The starting design is an antibody Fv modelled against an integrase from Ruegeria, or possibly a single domain of it. None of the binders here has been made or assayed, so every structure and binding effect is a prediction.

Target sequence: MTEHHETSAHYKRVLFTLGRYRVAVCKDDLQWLFQQRVTVRTCAGARWRNLGYCTTRNALLRFQHRFLGVSSPELAALPDTFKAGGWN

Starting design: VH: QVQLQQSGAELVRPGASVTLSCKASGYDFDYGLIHWVKQTPVHGLEWIGTILKLYQGSAYNQKFKGKAILTAGKSSSTAYMELRSLTSEDSAVYYCTGEDYPEYYWGQGTLVTVSA VL: DVVMTQTPLSLPVSLGDQASISCRSSQSLRYGDGVNFLHWYLQKPGQSPNLLIYKASNLASGVPDRFSGSGSGTDFTLKISRVEAEDLGVYFCSQYLHSPETFGGGTKLEIK

Co-folded model of the target and the binder:
Amino acid sequence: MTEHHETSAHYKRVLFTLGRYRVAVCKDDLQWLFQQRVTVRTCAGARWRNLGYCTTRNALLRFQHRFLGVSSPELAALPDTFKAGGWN
Amino acid sequence: QVQLQQSGAELVRPGASVTLSCKASGYDFDYGLIHWVKQTPVHGLEWIGTILKLYQGSAYNQKFKGKAILTAGKSSSTAYMELRSLTSEDSAVYYCTGEDYPEYYWGQGTLVTVSA
Amino acid sequence: DVVMTQTPLSLPVSLGDQASISCRSSQSLRYGDGVNFLHWYLQKPGQSPNLLIYKASNLASGVPDRFSGSGSGTDFTLKISRVEAEDLGVYFCSQYLHSPETFGGGTKLEIK
């Protein structure tokens, strides 16, 4: 099981999860991913499907609204546009 | 094993400020969110806000905006909450929490007592 | 804000009894595909809250199967099939779908 695969249940760069959806940082540190949990048949956990690739918070908000129909405070903690590596 | 270790009890005077800390171990704090929650007998549990260490970004319950300031250490697994301009209404137990879906972890709480 | 209303406020029991706690939200907690974002916590005396049930019906790790959760939308129930001494304390429901996140007022499970 590799923790670096973006669709893995064990992917480390997950910012937050809402129900069957999560927001993560892509493996190349270039954009945010809006992902959906899909059913798995193994004990390794869920797999995730990429629904969107976003460089702005507004794009993530549109995905959240489309798929969840609600807003949440987690997106307010993100900058307006994607930033590579939050630590220098 | 995930552990959130909070700083010790504080006895402070009205008008002062205090900074509480929450140190994570066994939890990938860089990418996950840390939430802060206030508990009083009168109001029960109230969400204060959320800090994301990766971007030093925060989101607040409007009720606590201006009262609480959330930050995180750059090179440590520690989140901080400063409570400003303390009054007796700020006397409470304050918790930090972290999510490693589907698990949710709570620190042990920090008692803040504001007394003249 | 979403108001979370728990009943009863106090639930006296004998050990071995079945217990049932209700939580109502002022807005639906259901996501588009039917997932409900309601959690149950237990706060034992002198301790912080601990997660019991996530997404209305899923037991958290290490939680015994005498606990169960049910409900959807705005009406949710937590049940304990056989109360043990370690189950005593205050139970809270919470919602994490609508900003700000909000909690029920609590239900104290205590020996009568």

Binder residues carry H: for the heavy chain or L: for the light chain, and target residues have no prefix. Numbering runs sequentially along each chain and follows no antibody scheme.

The heavy chain lies across strands and a helix of the target. H:Y31 rests on R13, L15 and V25, H:L33 on F16 and E74, and H:L52 on L15, while H:Y55 hydrogen-bonds to W32. The light chain meets R20 and L68 through CDR-L1, and V70 and P73 through CDR-L3. Each round makes a replacement in the current lead, the best design so far.

Round 1 tries H:G57N in CDR-H2, where the glycine grazes A77. Applied to this binder, it yields a looser predicted binder and is dropped. The variant cannot be placed reliably, so its contacts are unknown. The loop may need glycine's small size or backbone freedom.

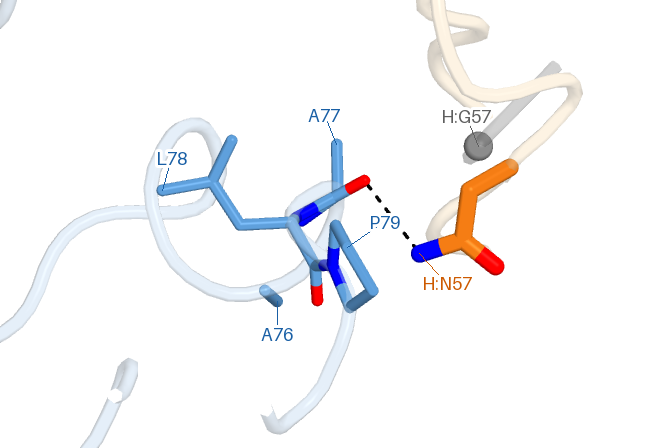
H:G57N, with the old residue in gray, the new in orange, and target residues A76, A77, L78 and P79 in blue. These views use one predicted model apiece and draw its polar contacts as dashes; the text goes by what most predictions agree on, which may be fewer bonds.

Round 2 tries H:G32H in CDR-H1, where the glycine brushes V14 and L15. In this variant, predicted recognition of the target is better, and it becomes the current lead. Histidine touches the same residues just as lightly, but H:L54 gains a backbone-to-backbone hydrogen bond with W87. The benefit may therefore be indirect, through the seating of the neighbouring loop.

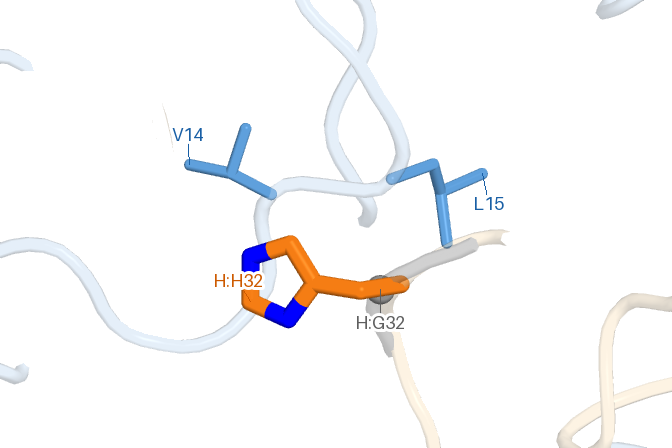
H:G32H beside target residues V14 and L15.

Round 3 tries H:Y55W in CDR-H2. The tyrosine hydrogen-bonds to W32 and lies against W32, L78, P79 and G86. After the replacement, computed affinity is much lower, so tyrosine stays. No dependable pose emerges, but the larger indole probably cannot reproduce tyrosine's fit and hydrogen-bond geometry.

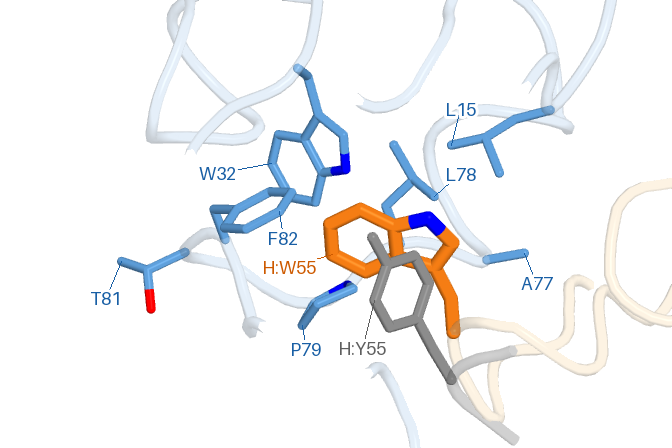
H:Y55W, laid onto the earlier design's pose, with target residues including W32, L78 and P79.

Round 4 tries L:D33N in CDR-L1, where the aspartate rests against R20 and forms a salt bridge with it. Given this replacement, the variant is expected to fall short of the current lead in binding, and it is set aside. Its placement is uncertain. Asparagine is about the same size but neutral, which suggests that the charge matters.

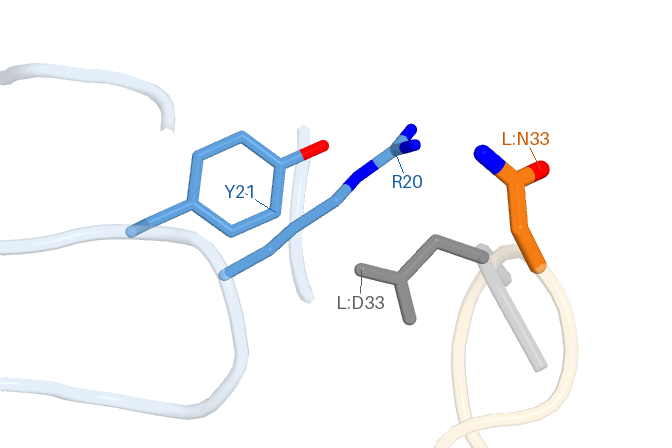
L:D33N beside target residues R20 and Y21.

Round 5 tries H:Y55F, removing the hydroxyl from the tyrosine that bonds to W32 and sits against L78 and P79. The replacement yields a far looser binder in the model and is not kept. There is no reliable structure to inspect, but because the ring is preserved, the hydroxyl and its hydrogen bond are the likely loss.

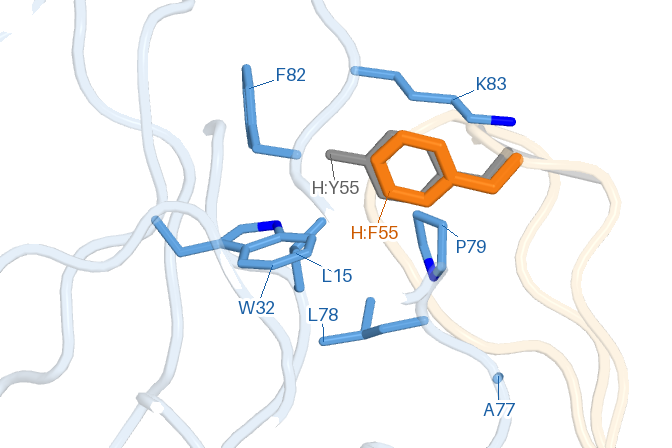
H:Y55F among target residues including W32, L78, P79 and K83.

Round 6 tries H:Y31H in CDR-H1, where the tyrosine covers R13, L15 and V25. In this variant, modelled recognition is poorer, and the current lead stands. The new contacts cannot be assigned. A smaller, more polar ring plausibly covers the nonpolar L15 and V25 less well.

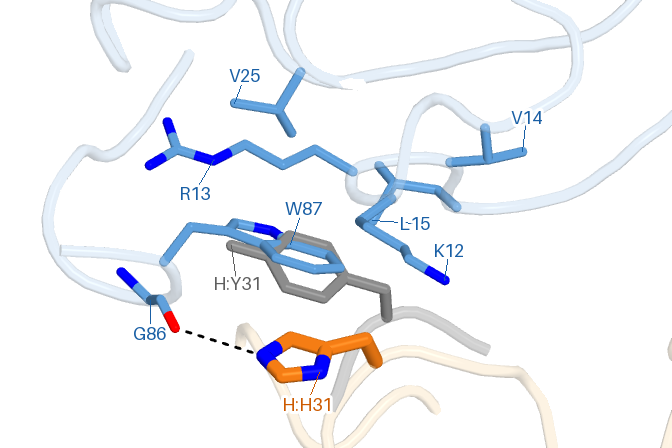
H:Y31H with target residues including R13, L15 and V25.

Round 7 tries H:L52F in CDR-H2, where the leucine now only skims L15, A77 and L78. After the replacement, predicted affinity is much lower, so leucine remains. The model settles on no clear pose. Light contact need not mean spare room, and a rigid ring may fit this site badly.

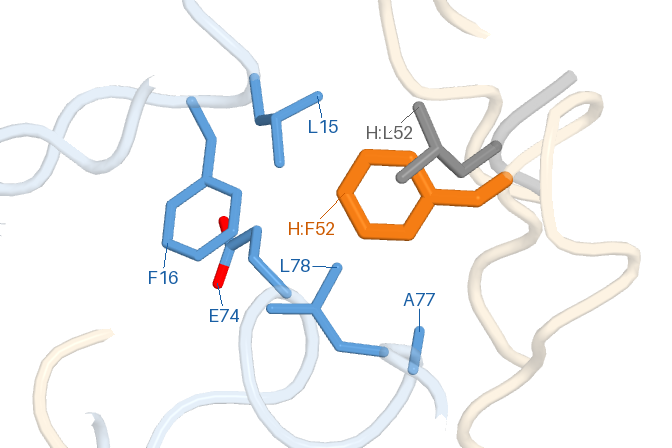
H:L52F near target residues L15, F16, E74, A77 and L78.

Round 8 tries L:L97I in CDR-L3, where the leucine leans on V70. Given this replacement, the variant is expected to surpass the current lead in binding, and it is carried forward with H:G32H. Isoleucine keeps V70 and also reaches L18. Moving the branch closer to the backbone seems to fit the same nonpolar volume to more of the target.

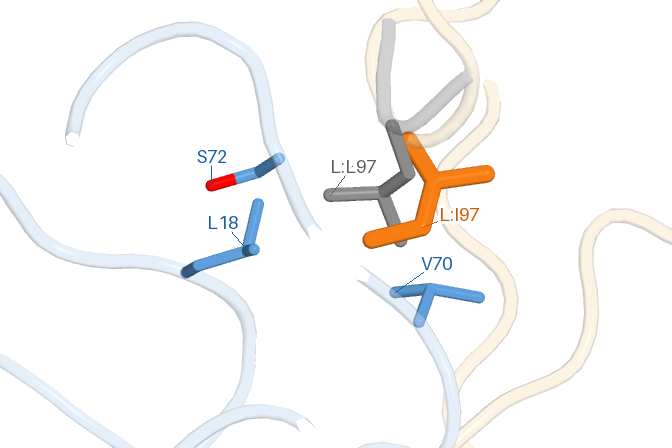
L:L97I beside target residues L18, V70 and S72.

Round 9 tries H:Y31V. In the current lead, this tyrosine hydrogen-bonds to R13 as well as covering R13, L15 and V25. Applied to this binder, valine yields a far looser predicted binder and is discarded. Its pose is unresolved. Taken with the histidine result, this suggests that the site needs tyrosine's reach and perhaps its hydroxyl, since neither a smaller ring nor a short hydrophobe substitutes.

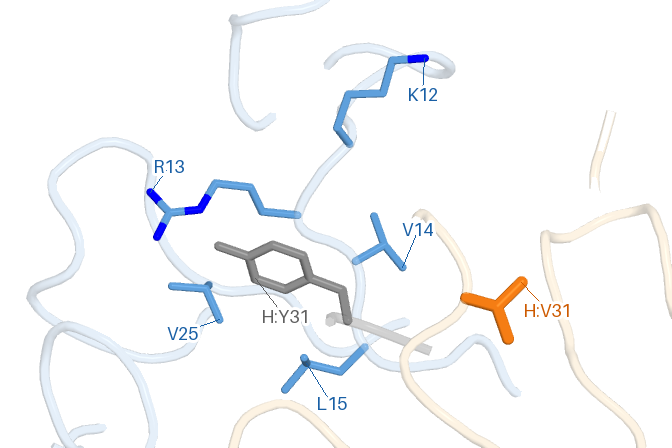
H:Y31V, laid onto the earlier design's pose, with target residues including R13, L15 and V25.

Round 10 tries L:F37L in CDR-L1, where the phenylalanine presses on L18. In this variant, computed recognition is poorer, so phenylalanine is retained. Leucine still meets L18, but H:Q56 and H:K74 lose their contacts with W87. The smaller side chain may shift how the Fv sits, though the local contacts do not explain the result.

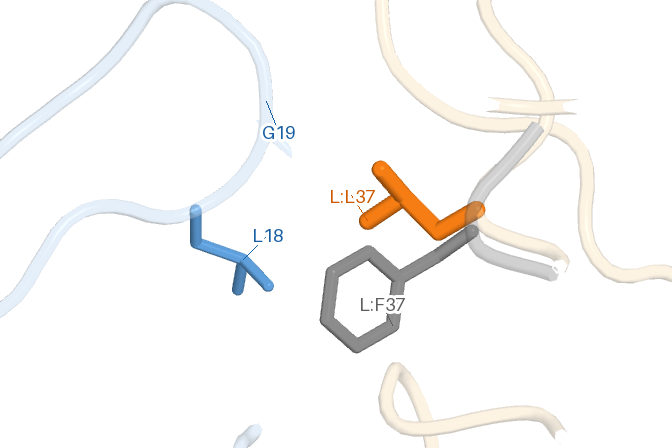
L:F37L beside target residues L18 and G19.

Round 11 tries H:Y55N. Here the tyrosine bonds to W32 and nestles among W32, L78, P79, K83 and G86. After the replacement, modelled affinity is much lower, and the current lead is unchanged. No trustworthy pose results. Asparagine can form hydrogen bonds but is probably too short to fill the site. With tryptophan and phenylalanine, it points to a need for both tyrosine's ring and its hydroxyl.

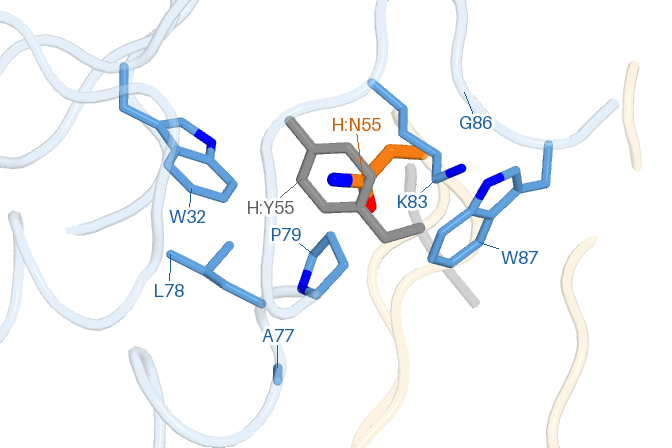
H:Y55N among target residues including W32, L78, P79, K83 and G86.

Round 12 tries L:Y96F in CDR-L3, where the tyrosine makes only glancing contact with L18 and P73. Given this replacement, the variant is expected to outdo the current lead in binding, and it takes over. Phenylalanine settles against P73 and H:L52 closes on L15, although H:Q56 and H:K74 leave W87 and L:Y31 leaves L68. Removing the hydroxyl probably lets the ring approach the nonpolar proline without burying a polar group. Compare round 5, where the same replacement removes a hydroxyl that has a partner on the target.

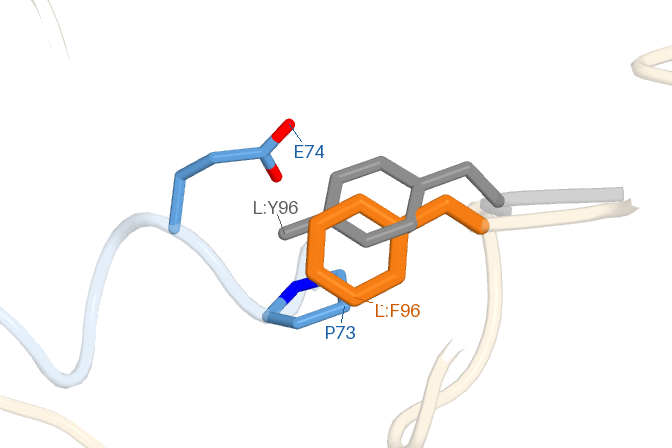
L:Y96F beside target residues P73 and E74.

Round 13 tries H:L52F on the updated lead, in which the leucine rests on L15. Applied to this binder, it yields a looser predicted binder and is again dropped. This time the ring can be placed, against L15, F16, A77 and L78. H:Y55 also gains L15 and H:A59 gains A77, but H:L33 loses F16. The ring may displace a useful neighbour, a reminder that broader contact need not mean a better fit.

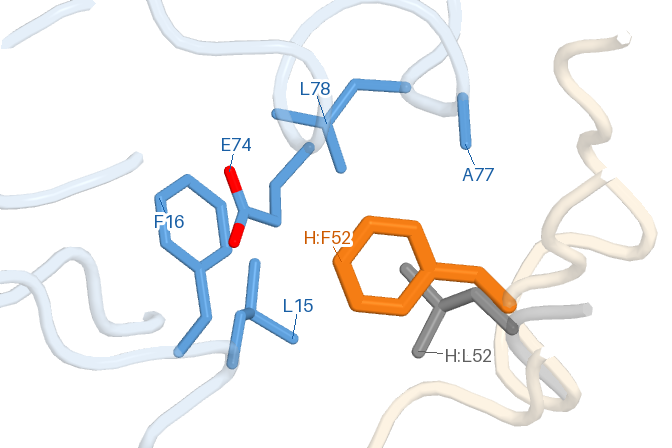
H:L52F with target residues L15, F16, E74, A77 and L78.

Round 14 tries H:D30H in CDR-H1, where the aspartate has no consistent contact with the target. In this variant, predicted recognition is about the same, and the current lead stays. Histidine likewise finds no lasting partner. Elsewhere L:F37 gains L68, while H:Y31 loses V25, H:L52 loses L15 and H:Y55 loses L78. These shifts have little net effect, and the position itself appears peripheral.

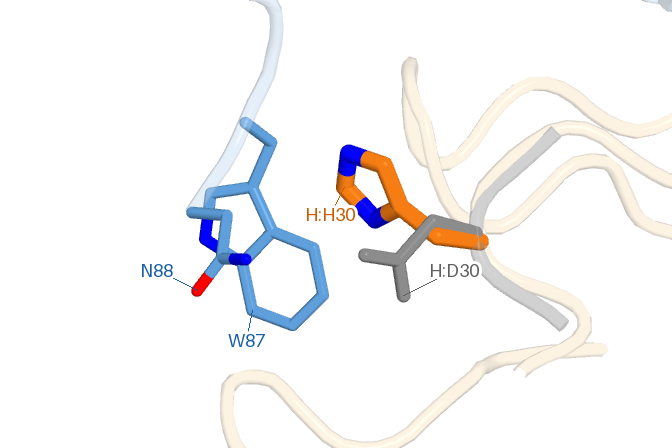
H:D30H with target residues W87 and N88.

Round 15 tries L:I97L, restoring the starting residue where isoleucine touches L18 and V70. After the replacement, computed affinity is much lower, so isoleucine is kept. Leucine holds V70 but misses L18. H:L52 also leaves L15, and L:G32 loses a backbone hydrogen bond with L68. New contacts from H:W47 to P73 and from L:Y31 to L68 and G69 apparently do not compensate. The reversal supports the reading of round 8.

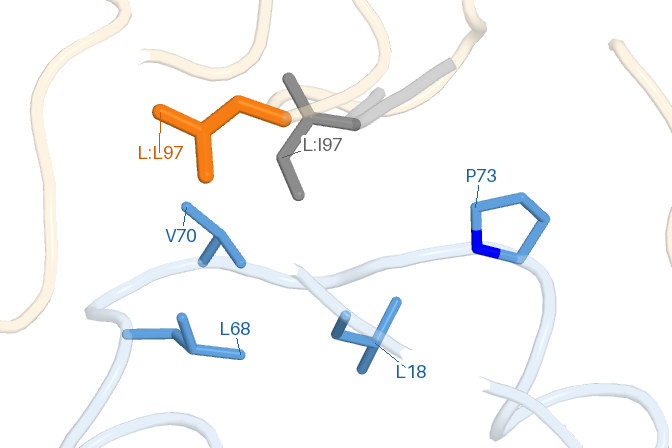
L:I97L near target residues L18, L68, V70 and P73.

Round 16 tries H:L33I in CDR-H1, where the leucine lies against F16 and E74. Given this replacement, the variant is expected to fall far short of the current lead in binding, and it is rejected. Isoleucine touches the same residues, so the contacts offer no explanation. Branching next to the backbone may strain the loop or spoil the fine fit.

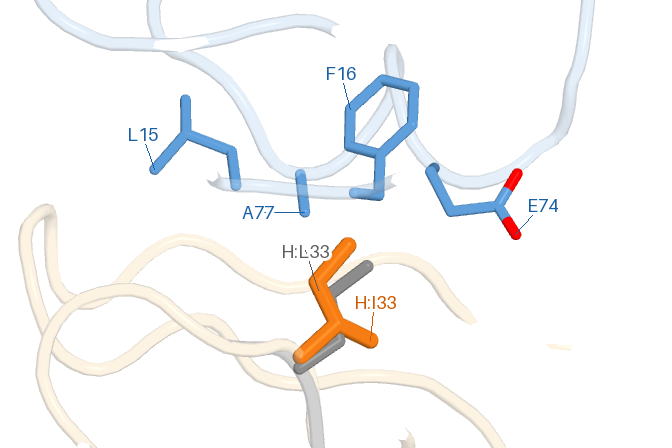
H:L33I beside target residues L15, F16, E74 and A77.

Round 17 tries H:L33A, shortening that same leucine on F16 and E74. The replacement yields a looser binder in the model and is not kept. Alanine only grazes L15 and E74, H:Y31 loses its hydrogen bond to R13, and H:L52 moves from L15 to A77. Meanwhile H:H35 reaches E74 and H:W47 reaches P73. Neighbours may adapt to a gap more easily than to a misplaced branch, which would explain why alanine costs less than isoleucine.

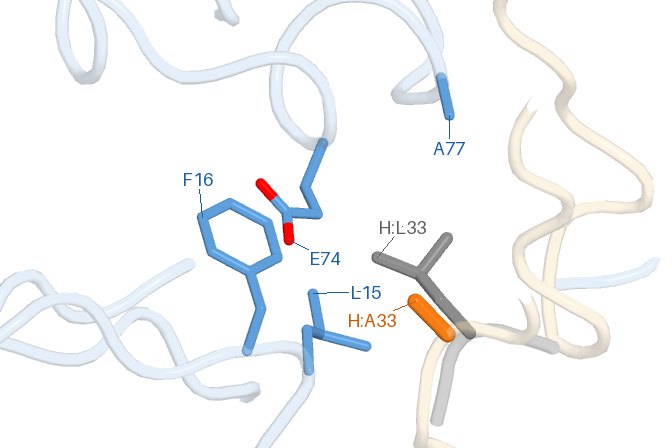
H:L33A beside target residues L15, F16, E74 and A77.

The best design overall is H:G32H + L:Y96F + L:L97I. It is predicted to bind far better than the start, with moderate confidence in the modelled interface.

Final design: VH: QVQLQQSGAELVRPGASVTLSCKASGYDFDYHLIHWVKQTPVHGLEWIGTILKLYQGSAYNQKFKGKAILTAGKSSSTAYMELRSLTSEDSAVYYCTGEDYPEYYWGQGTLVTVSA VL: DVVMTQTPLSLPVSLGDQASISCRSSQSLRYGDGVNFLHWYLQKPGQSPNLLIYKASNLASGVPDRFSGSGSGTDFTLKISRVEAEDLGVYFCSQFIHSPETFGGGTKLEIK

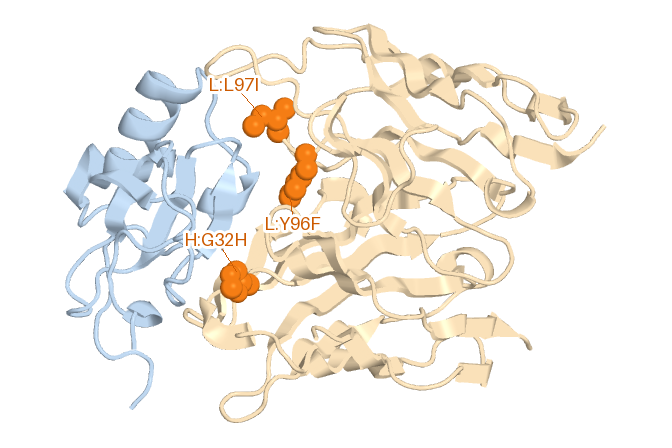
The final complex, with the target in pale blue, the binder in pale orange, and the side chains from H:G32H + L:Y96F + L:L97I as orange spheres.

On the heavy chain, the predictions favor two tyrosine anchors that combine packing with a hydrogen bond: H:Y55 at W32, L78 and P79, and H:Y31 at R13, L15 and V25. They favor leucine's shape at H:L33, against F16 and E74, and at H:L52, against L15. They also prefer histidine to glycine at H:H32, which in the final model hydrogen-bonds to the backbone of V14.

On the light chain, they favor a negative charge at L:D33 facing R20, along with closely fitted nonpolar side chains: L:F37 on L18 and G19, L:F96 on P73, and L:I97 spanning L18 and V70. Like charges remain close between H:E99 and E74 and between L:K55 and R37, but no round tests them.

The predictions argue against replacing either anchor tyrosine, neutralizing L:D33, shrinking L:F37, putting phenylalanine at H:L52 or asparagine at H:G57, and shortening or rebranching H:L33. On this target, even near twins such as leucine and isoleucine, or tyrosine and phenylalanine, have to be chosen site by site.